# Fitting a helical minibinder to a STAS domain

A histidine, able both to form hydrogen bonds and to lie flat against a neighbour, marks one edge of a largely helical site on a STAS domain-containing protein from Nocardia. Around it lie acidic residues and a stretch of valines and leucines, with an arginine on the far side. This site was the target for an 83-residue minibinder.

Target sequence: MQGPRRKGLDGMGQQWSGFEIATEARDTAVVVTAAGEVDMVTAVRLREALDAAQRTSGIPTVLDLSRIDFFDSSGLEVLVDLHHRARLRVVASAAVRRPLGVTGLDRVLDVYDDLAAALAG

Starting binder sequence: NEIEEFIEKVDERFKEVRRKYPDPPVSPDLEELEPAWIALKYLYRKYKKDPDGEEDEELEEIIRIMLENIFSQLEELLEKLEQ

All structures and changes in binding described here were computed, and none was measured. Each round edited the template, meaning the best design up to that point, and was judged against it.

The starting binder met the target with its second and third helices. From helix 2, Glu32, Leu33 and Ala39 rested on the target's Arg98, Val102 and Ser73, respectively, and Leu43 lay against its Glu77 and Val80. The binder's Lys46 formed a salt bridge with Glu77 but also sat near the target's like-charged Arg47. In the connecting loop, Asp56 hydrogen-bonded to the histidine, His84. Helix 3 covered the target from Gly101 to Val108.

## The two contact helices

Round 1 combined E32D, D56K, N69D and Q73L, and predicted binding was reduced. The variant could not be placed reliably on the target. In the template, the binder's Asp56 had hydrogen-bonded to the target's His84, its Asn69 to the backbone of Gly101 and Val102, and its Gln73 to that of Val102. Disturbing these polar links may have been costly, but no single edit could be blamed.

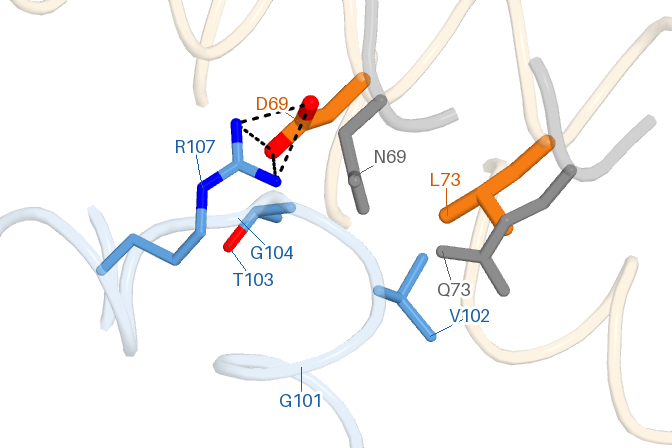
N69D and Q73L near target residues Gly101 to Gly104 and Arg107, with old side chains gray, new ones orange and the target blue. In every panel, a dashed line is a polar contact in that particular model; the description keeps to bonds found in a majority of the models.

Round 2 made Y42V, L43M, E58A and I62A together, and binding appeared likely to be poorer. Again no dependable binding geometry emerged. The binder's Tyr42 and Glu58 had only grazed the target, whereas Leu43 and Ile62 both met its Val80, and Ile62 also reached Val108. Thinning this nonpolar cover was a plausible cause, though the edits were not separated.

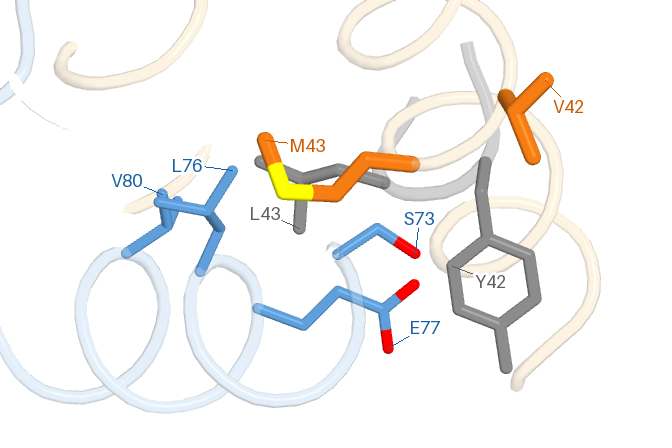
L43M and Y42V beside the target's Ser73, Leu76, Glu77 and Val80.

Round 3 examined P35I, and the predicted result was a loss relative to the template. Pro35, in binder helix 2, had made no lasting contact with the target, yet its replacement left the complex ill defined. The contacts did not explain this; proline's constraint on the backbone may have helped shape the helix.

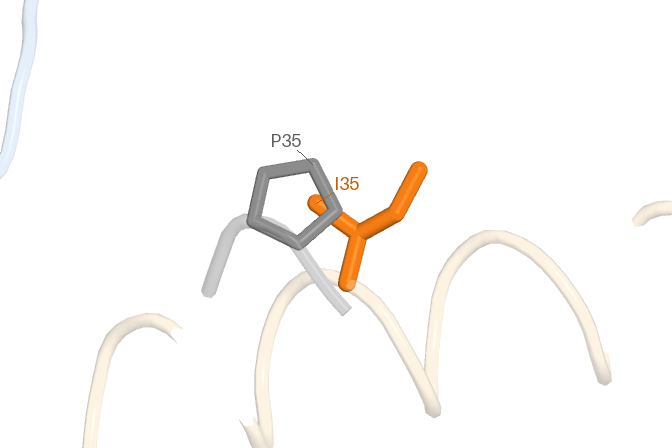
P35I, with no target residue near enough to be drawn.

In round 4, the modelled grip of the L43K variant loosened. The binder's Leu43 had lain across the target's Glu77 and Val80, and with lysine there the binder found no convincing position. Although a positive charge might seem suited to a glutamate, covering the valine with an uncharged group probably mattered more.

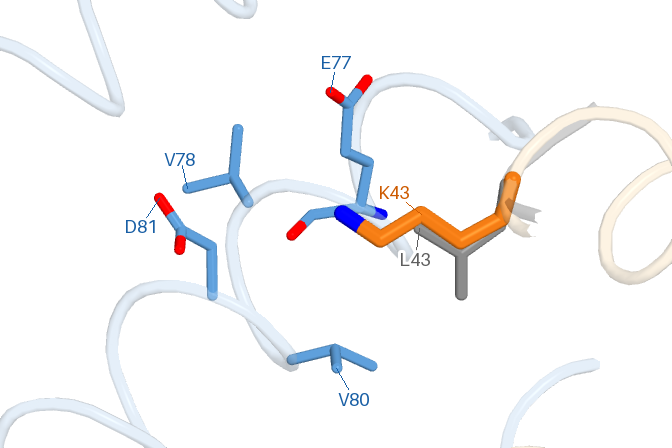
L43K laid onto the template's pose, near the target's Glu77, Val78, Val80 and Asp81.

Following L59I in round 5, predicted binding was essentially unaltered. Leu59, in binder helix 3, had brushed the target's Val80 and His84. Isoleucine sat more firmly on His84, but the binder's Leu43 slipped off Val80, so the changes may have cancelled. The edit was not kept.

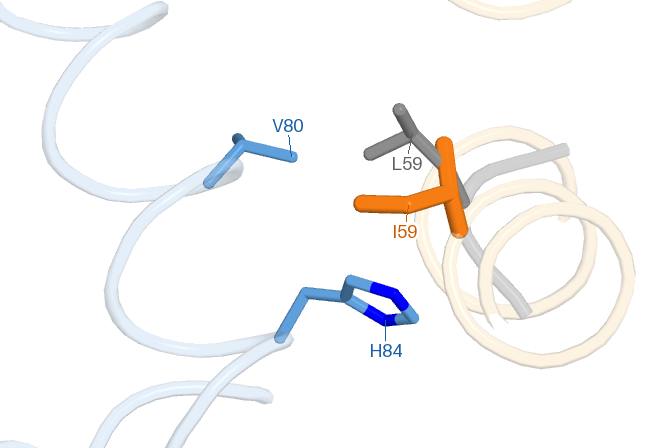
L59I beside the target's Val80 and His84.

With Y42F in round 6, binding was expected to be comparable. The binder's Tyr42 had only skimmed the target's Glu77, and phenylalanine made no consistent contact, while Leu59 settled against the target's His84. The hydroxyl apparently contributed little in this setting. The starting design remained the template.

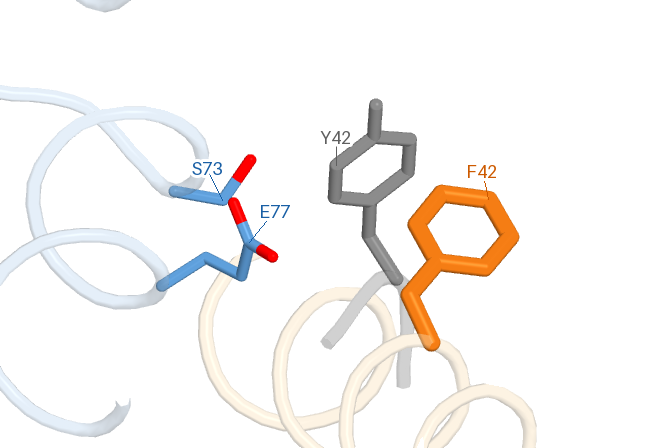
Y42F near the target's Ser73 and Glu77.

## The flanks at target residues Arg98 and His84

Round 7 examined E32D alone, and the predicted result was a gain over the template. The binder's Glu32 had simply rested on the target's Arg98; aspartate kept that contact and added a salt bridge. Being one carbon shorter, it perhaps held its carboxylate in a better position. The binder's Ala39 and Ile65 also reached the target's Leu76 and Gly104, respectively, although Asn69 lost its hydrogen bonds to the target backbone. E32D was carried forward, a reminder that a losing combination such as round 1 can contain a useful edit.

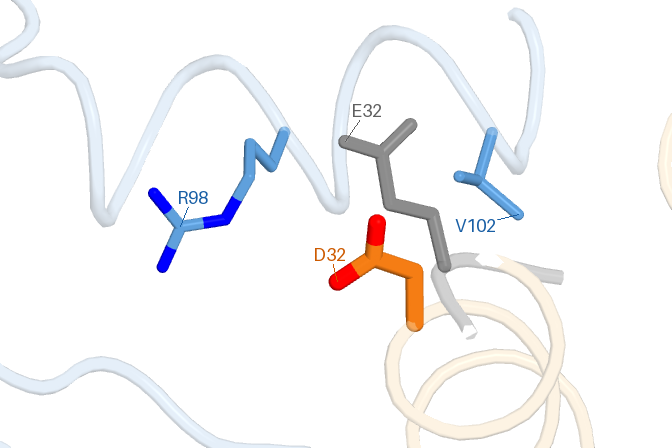
E32D with the target's Arg98 and Val102.

In round 8, the modelled grip of the E58F variant tightened. Glu58, in binder helix 3, had hardly reached the target's His84, whereas phenylalanine lay against both His84 and Val80. A broad nonpolar ring can cover a valine and the face of a histidine together, which likely explained the gain. The binder's Ile62 also met the target's Leu105, while Tyr42 left Glu77. E58F joined the template.

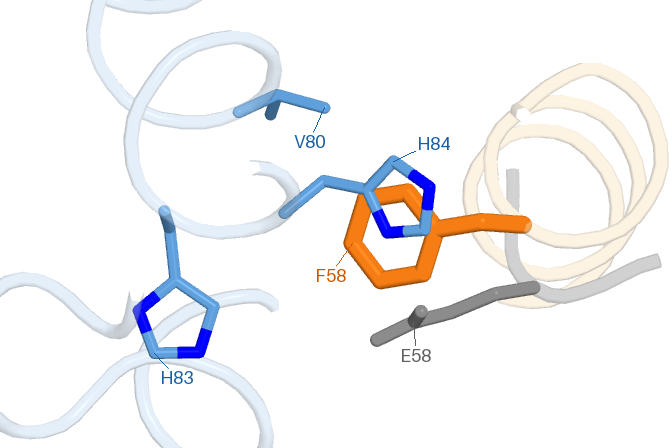
E58F beside the target's Val80, His83 and His84.

## The face of binder helix 2

Following L43R in round 9, predicted binding was sharply reduced. Leucine's contacts with the target's Glu77 and Val80 gave way to a complex with no trustworthy arrangement. Together with the lysine result, this suggested that nearby acids could not repay the cost of burying a charge beside Val80.

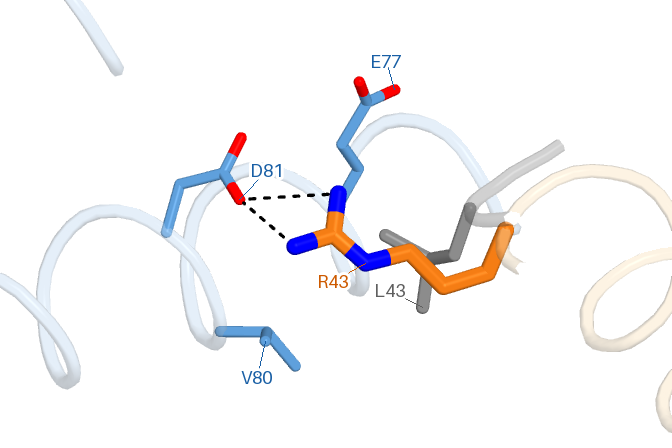
L43R near the target's Glu77, Val80 and Asp81.

Round 10 made A36S, and binding appeared likely to be much poorer. The binder's Ala36 had lightly touched the target's Val102 and Thr103, and the serine variant had no settled binding mode. So faint a contact hardly accounted for so large an effect. The hydroxyl may have been enclosed without a partner, or serine may have weakened the helix.

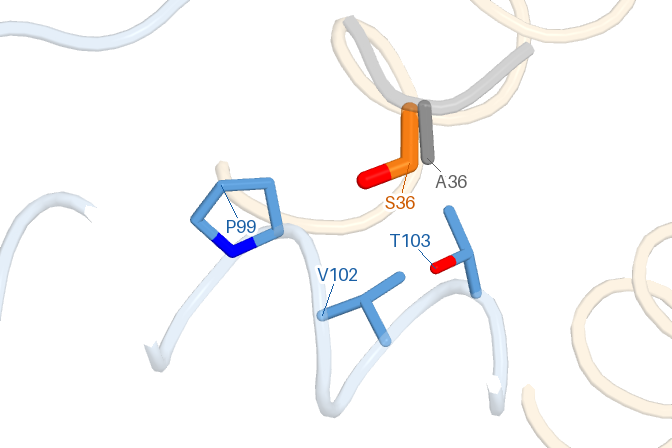
A36S near the target's Pro99, Val102 and Thr103.

Round 11 examined L43F, and the computed result was a gain over the template. Phenylalanine met the same target residues as leucine, Glu77 and Val80, presumably covering them more fully while staying nonpolar. The neighbouring binder residue Tyr42 returned to Glu77 and formed a hydrogen bond with the target's Asp81, giving its hydroxyl a role it had lacked in round 6. L43F was retained.

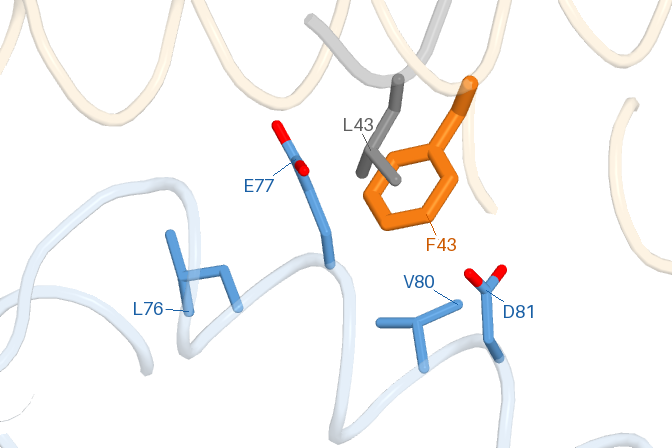
L43F beside the target's Leu76, Glu77, Val80 and Asp81.

In round 12, the predicted grip of the F43Y variant loosened. Tyrosine preserved the ring's contacts and added hydrogen bonds to the target's Asp81 and the backbone of Glu77. Farther away, the binder's Gln73 lost its hydrogen bond to the target's Val102 backbone. The new bonds may not have paid for stripping water from the hydroxyl, or may have shifted the binder. Phe43 stayed.

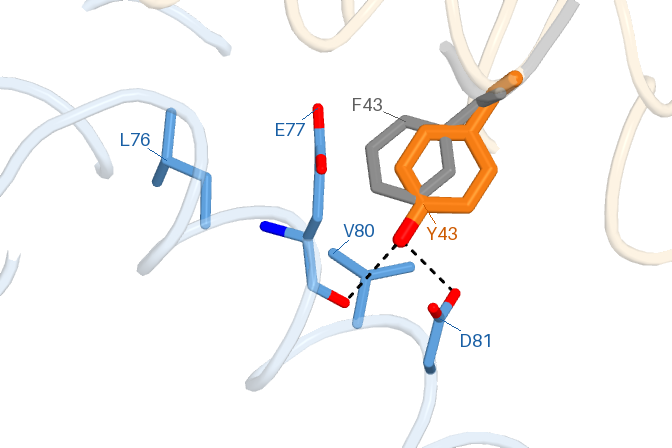
F43Y beside the target's Leu76, Glu77, Val80 and Asp81.

## The target surface from Val102 to Leu105

Following I70V in round 13, predicted binding was about the same. Ile70, in binder helix 3, had just reached the target's Val102, and the smaller valine fitted against it more closely. The binder's Gln73, however, lost both its hydrogen bond and its packing there. This apparently even trade was not adopted.

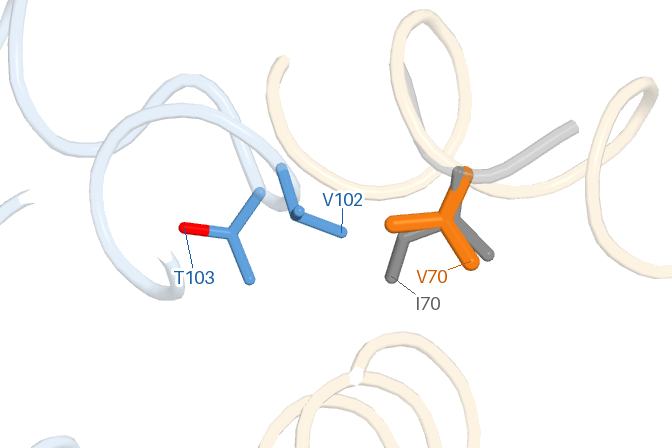
I70V with the target's Val102 and Thr103.

With A36L in round 14, binding was expected to be poorer. The binder's alanine had grazed the target's Leu76, Val102 and Thr103; leucine pressed against Pro99, Val102 and Thr103. Meanwhile, binder residues Asp32, Ile38 and Ala39 lost their packing against the target's Arg98, Ser73 and Leu76, respectively. The larger side chain seemed to prop helix 2 away. With the serine result, this pointed to a position needing something both small and nonpolar.

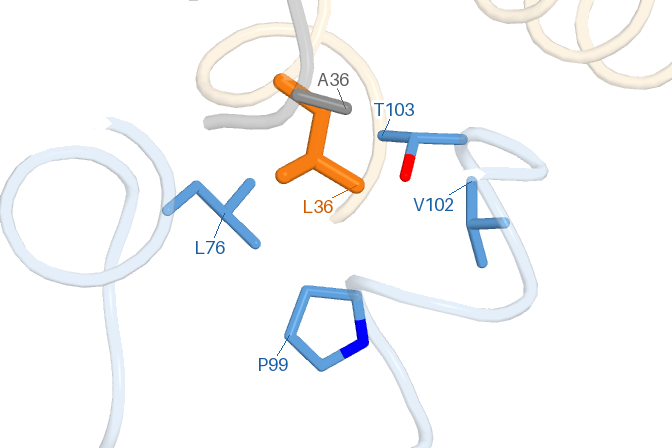
A36L among the target's Leu76, Pro99, Val102 and Thr103.

Round 15 examined M66K, and the predicted result was a large loss relative to the template. Met66, in binder helix 3, had nestled against the target's Thr103 and Leu105, and the lysine variant could not be positioned with confidence. Lysine is similarly long and flexible, so its charged tip was the probable obstacle on this uncharged surface.

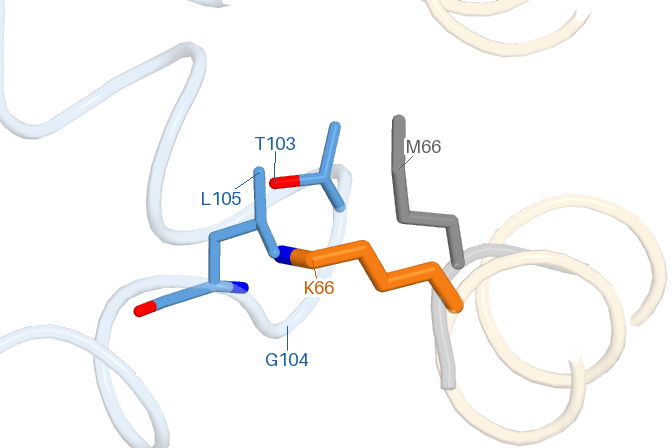
M66K laid onto the template's pose, near the target's Thr103, Gly104 and Leu105.

## The binder loop and the surroundings of the target's Val80

In round 16, the modelled grip of the E55D variant neither tightened nor loosened. Glu55, in the binder loop, had leaned on the target's His84, and aspartate did likewise while adding a hydrogen bond. At an edge where water probably competes, such a bond may be worth little. The template was unchanged.

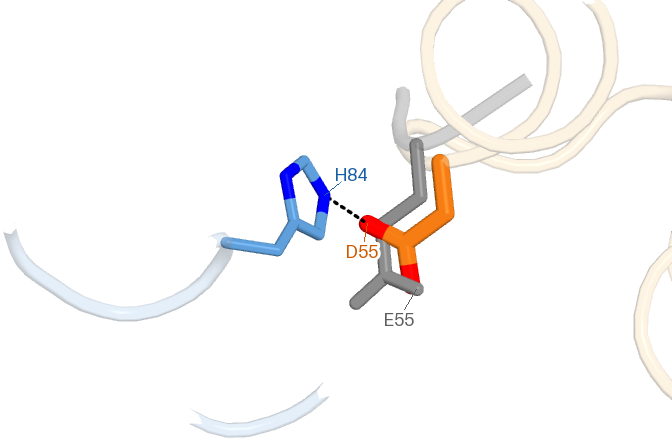
E55D beside the target's His84.

Following F58S in round 17, predicted binding was greatly reduced. Serine hydrogen-bonded to the target's His84 but gave up the ring's cover of His84 and Val80. The binder also lost the Tyr42 bond to the target's Asp81 and the packing of Ile38 on Ser73 and Ile62 on Leu105. Gains elsewhere, including a salt bridge from its Lys46 to the target's Glu77, did not compensate. As in round 8, nonpolar area seemed to be what position 58 needed.

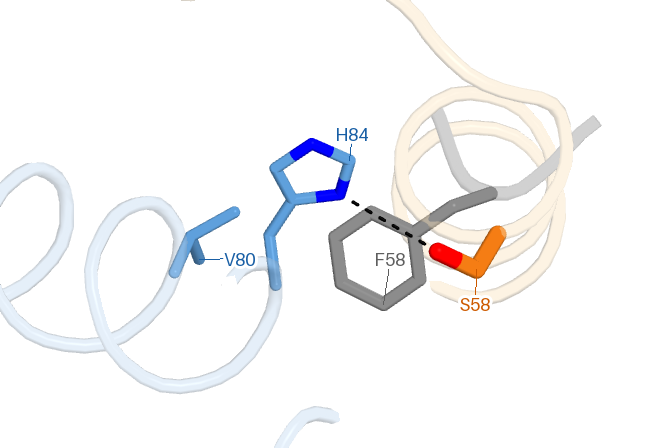
F58S near the target's Val80 and His84.

Round 18 combined K49E, D50E, L59Y and E61R, and binding appeared likely to be better. None of the replaced residues had held a steady target contact, and neither new glutamate did. Tyr59 hydrogen-bonded to the target's Asp81 and lay against His84, while Arg61 just reached Val108. The binder's Asp56 gained a hydrogen bond to His84, and Phe58 extended to the target's His83. Lost were the binder's Lys46 salt bridge to Asp81, Glu55 packing on His84 and Gln73 bond to Val102. Tyr59 offered the most direct explanation but was never tested alone. All four edits entered the template.

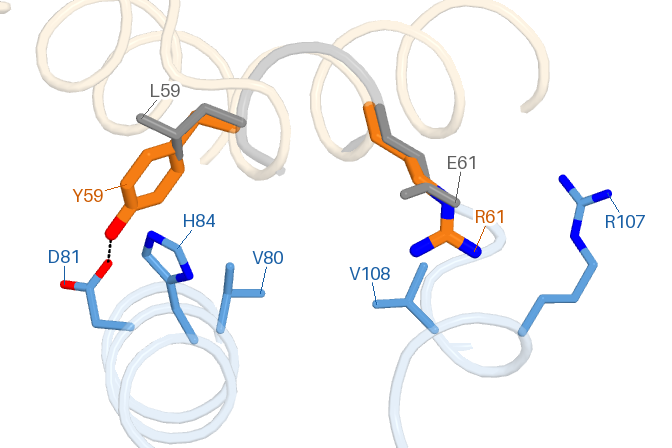
L59Y and E61R with the target's Val80, Asp81, His84, Arg107 and Val108.

Round 19 examined F43N, F58H, R61M and I65Y together, and the predicted result was a large loss. No reliable complex was found. Both binder phenylalanines covering the target's Val80 had become more polar, Arg61's slight contact with Val108 was altered, and a bulky tyrosine replaced Ile65 against the target's Gly104. Earlier rounds made the loss of the phenylalanines a likely cause, though individual effects remained unknown.

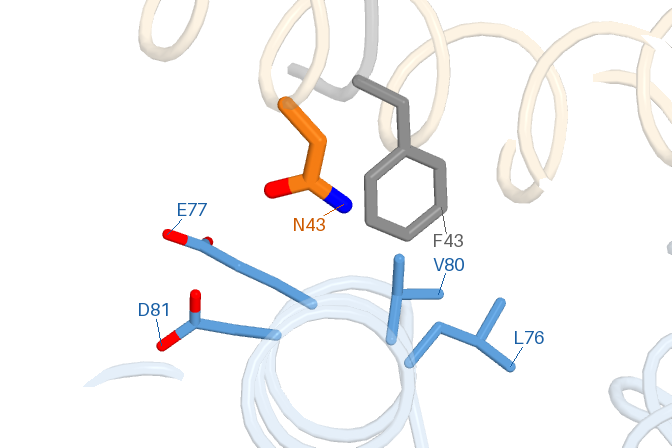
F43N near the target's Leu76, Glu77, Val80 and Asp81.

## The interface as a whole

The best design came from round 18 and carried E32D, L43F, K49E, D50E, E58F, L59Y and E61R. It was predicted to bind far better than the starting design, with a confidently modelled interface.

Final binder sequence: NEIEEFIEKVDERFKEVRRKYPDPPVSPDLEDLEPAWIALKYFYRKYKEEPDGEEDEFYERIIRIMLENIFSQLEELLEKLEQ

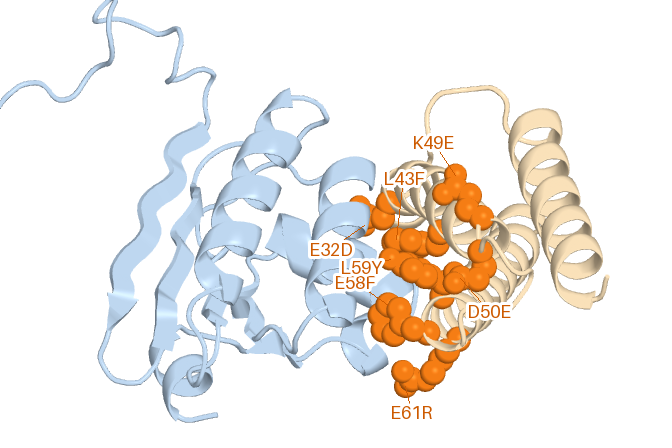
The final complex, with the target pale blue, the binder pale orange and side chains differing from the start shown as orange spheres.

The predictions favored a nonpolar centre, with phenylalanines at binder positions 43 and 58 around the target's Val80, and Phe58 also meeting His83 and His84. Beside them, the binder's Ile62 spanned the target's Val80, Leu105 and Val108, and Met66 covered Thr103 and Leu105. Helix 2 fared best with proline at 35 and a small, nonpolar alanine at 36.

Polar groups were favored around this centre, chiefly aspartate at binder position 32 for the target's Arg98. Tyrosines at 42 and 59 bonded to the target's Asp81, and Asp56 to its His84, although their separate worth was less certain. Conservative changes at binder positions 55 and 70 made little difference.

The predictions argued against positive charge at binder positions 43 and 66, a hydroxyl on the ring at 43, added bulk or polarity at 36, and a small polar residue at 58. On this target, an extra hydrogen bond was not predicted to make up for disturbed nonpolar packing.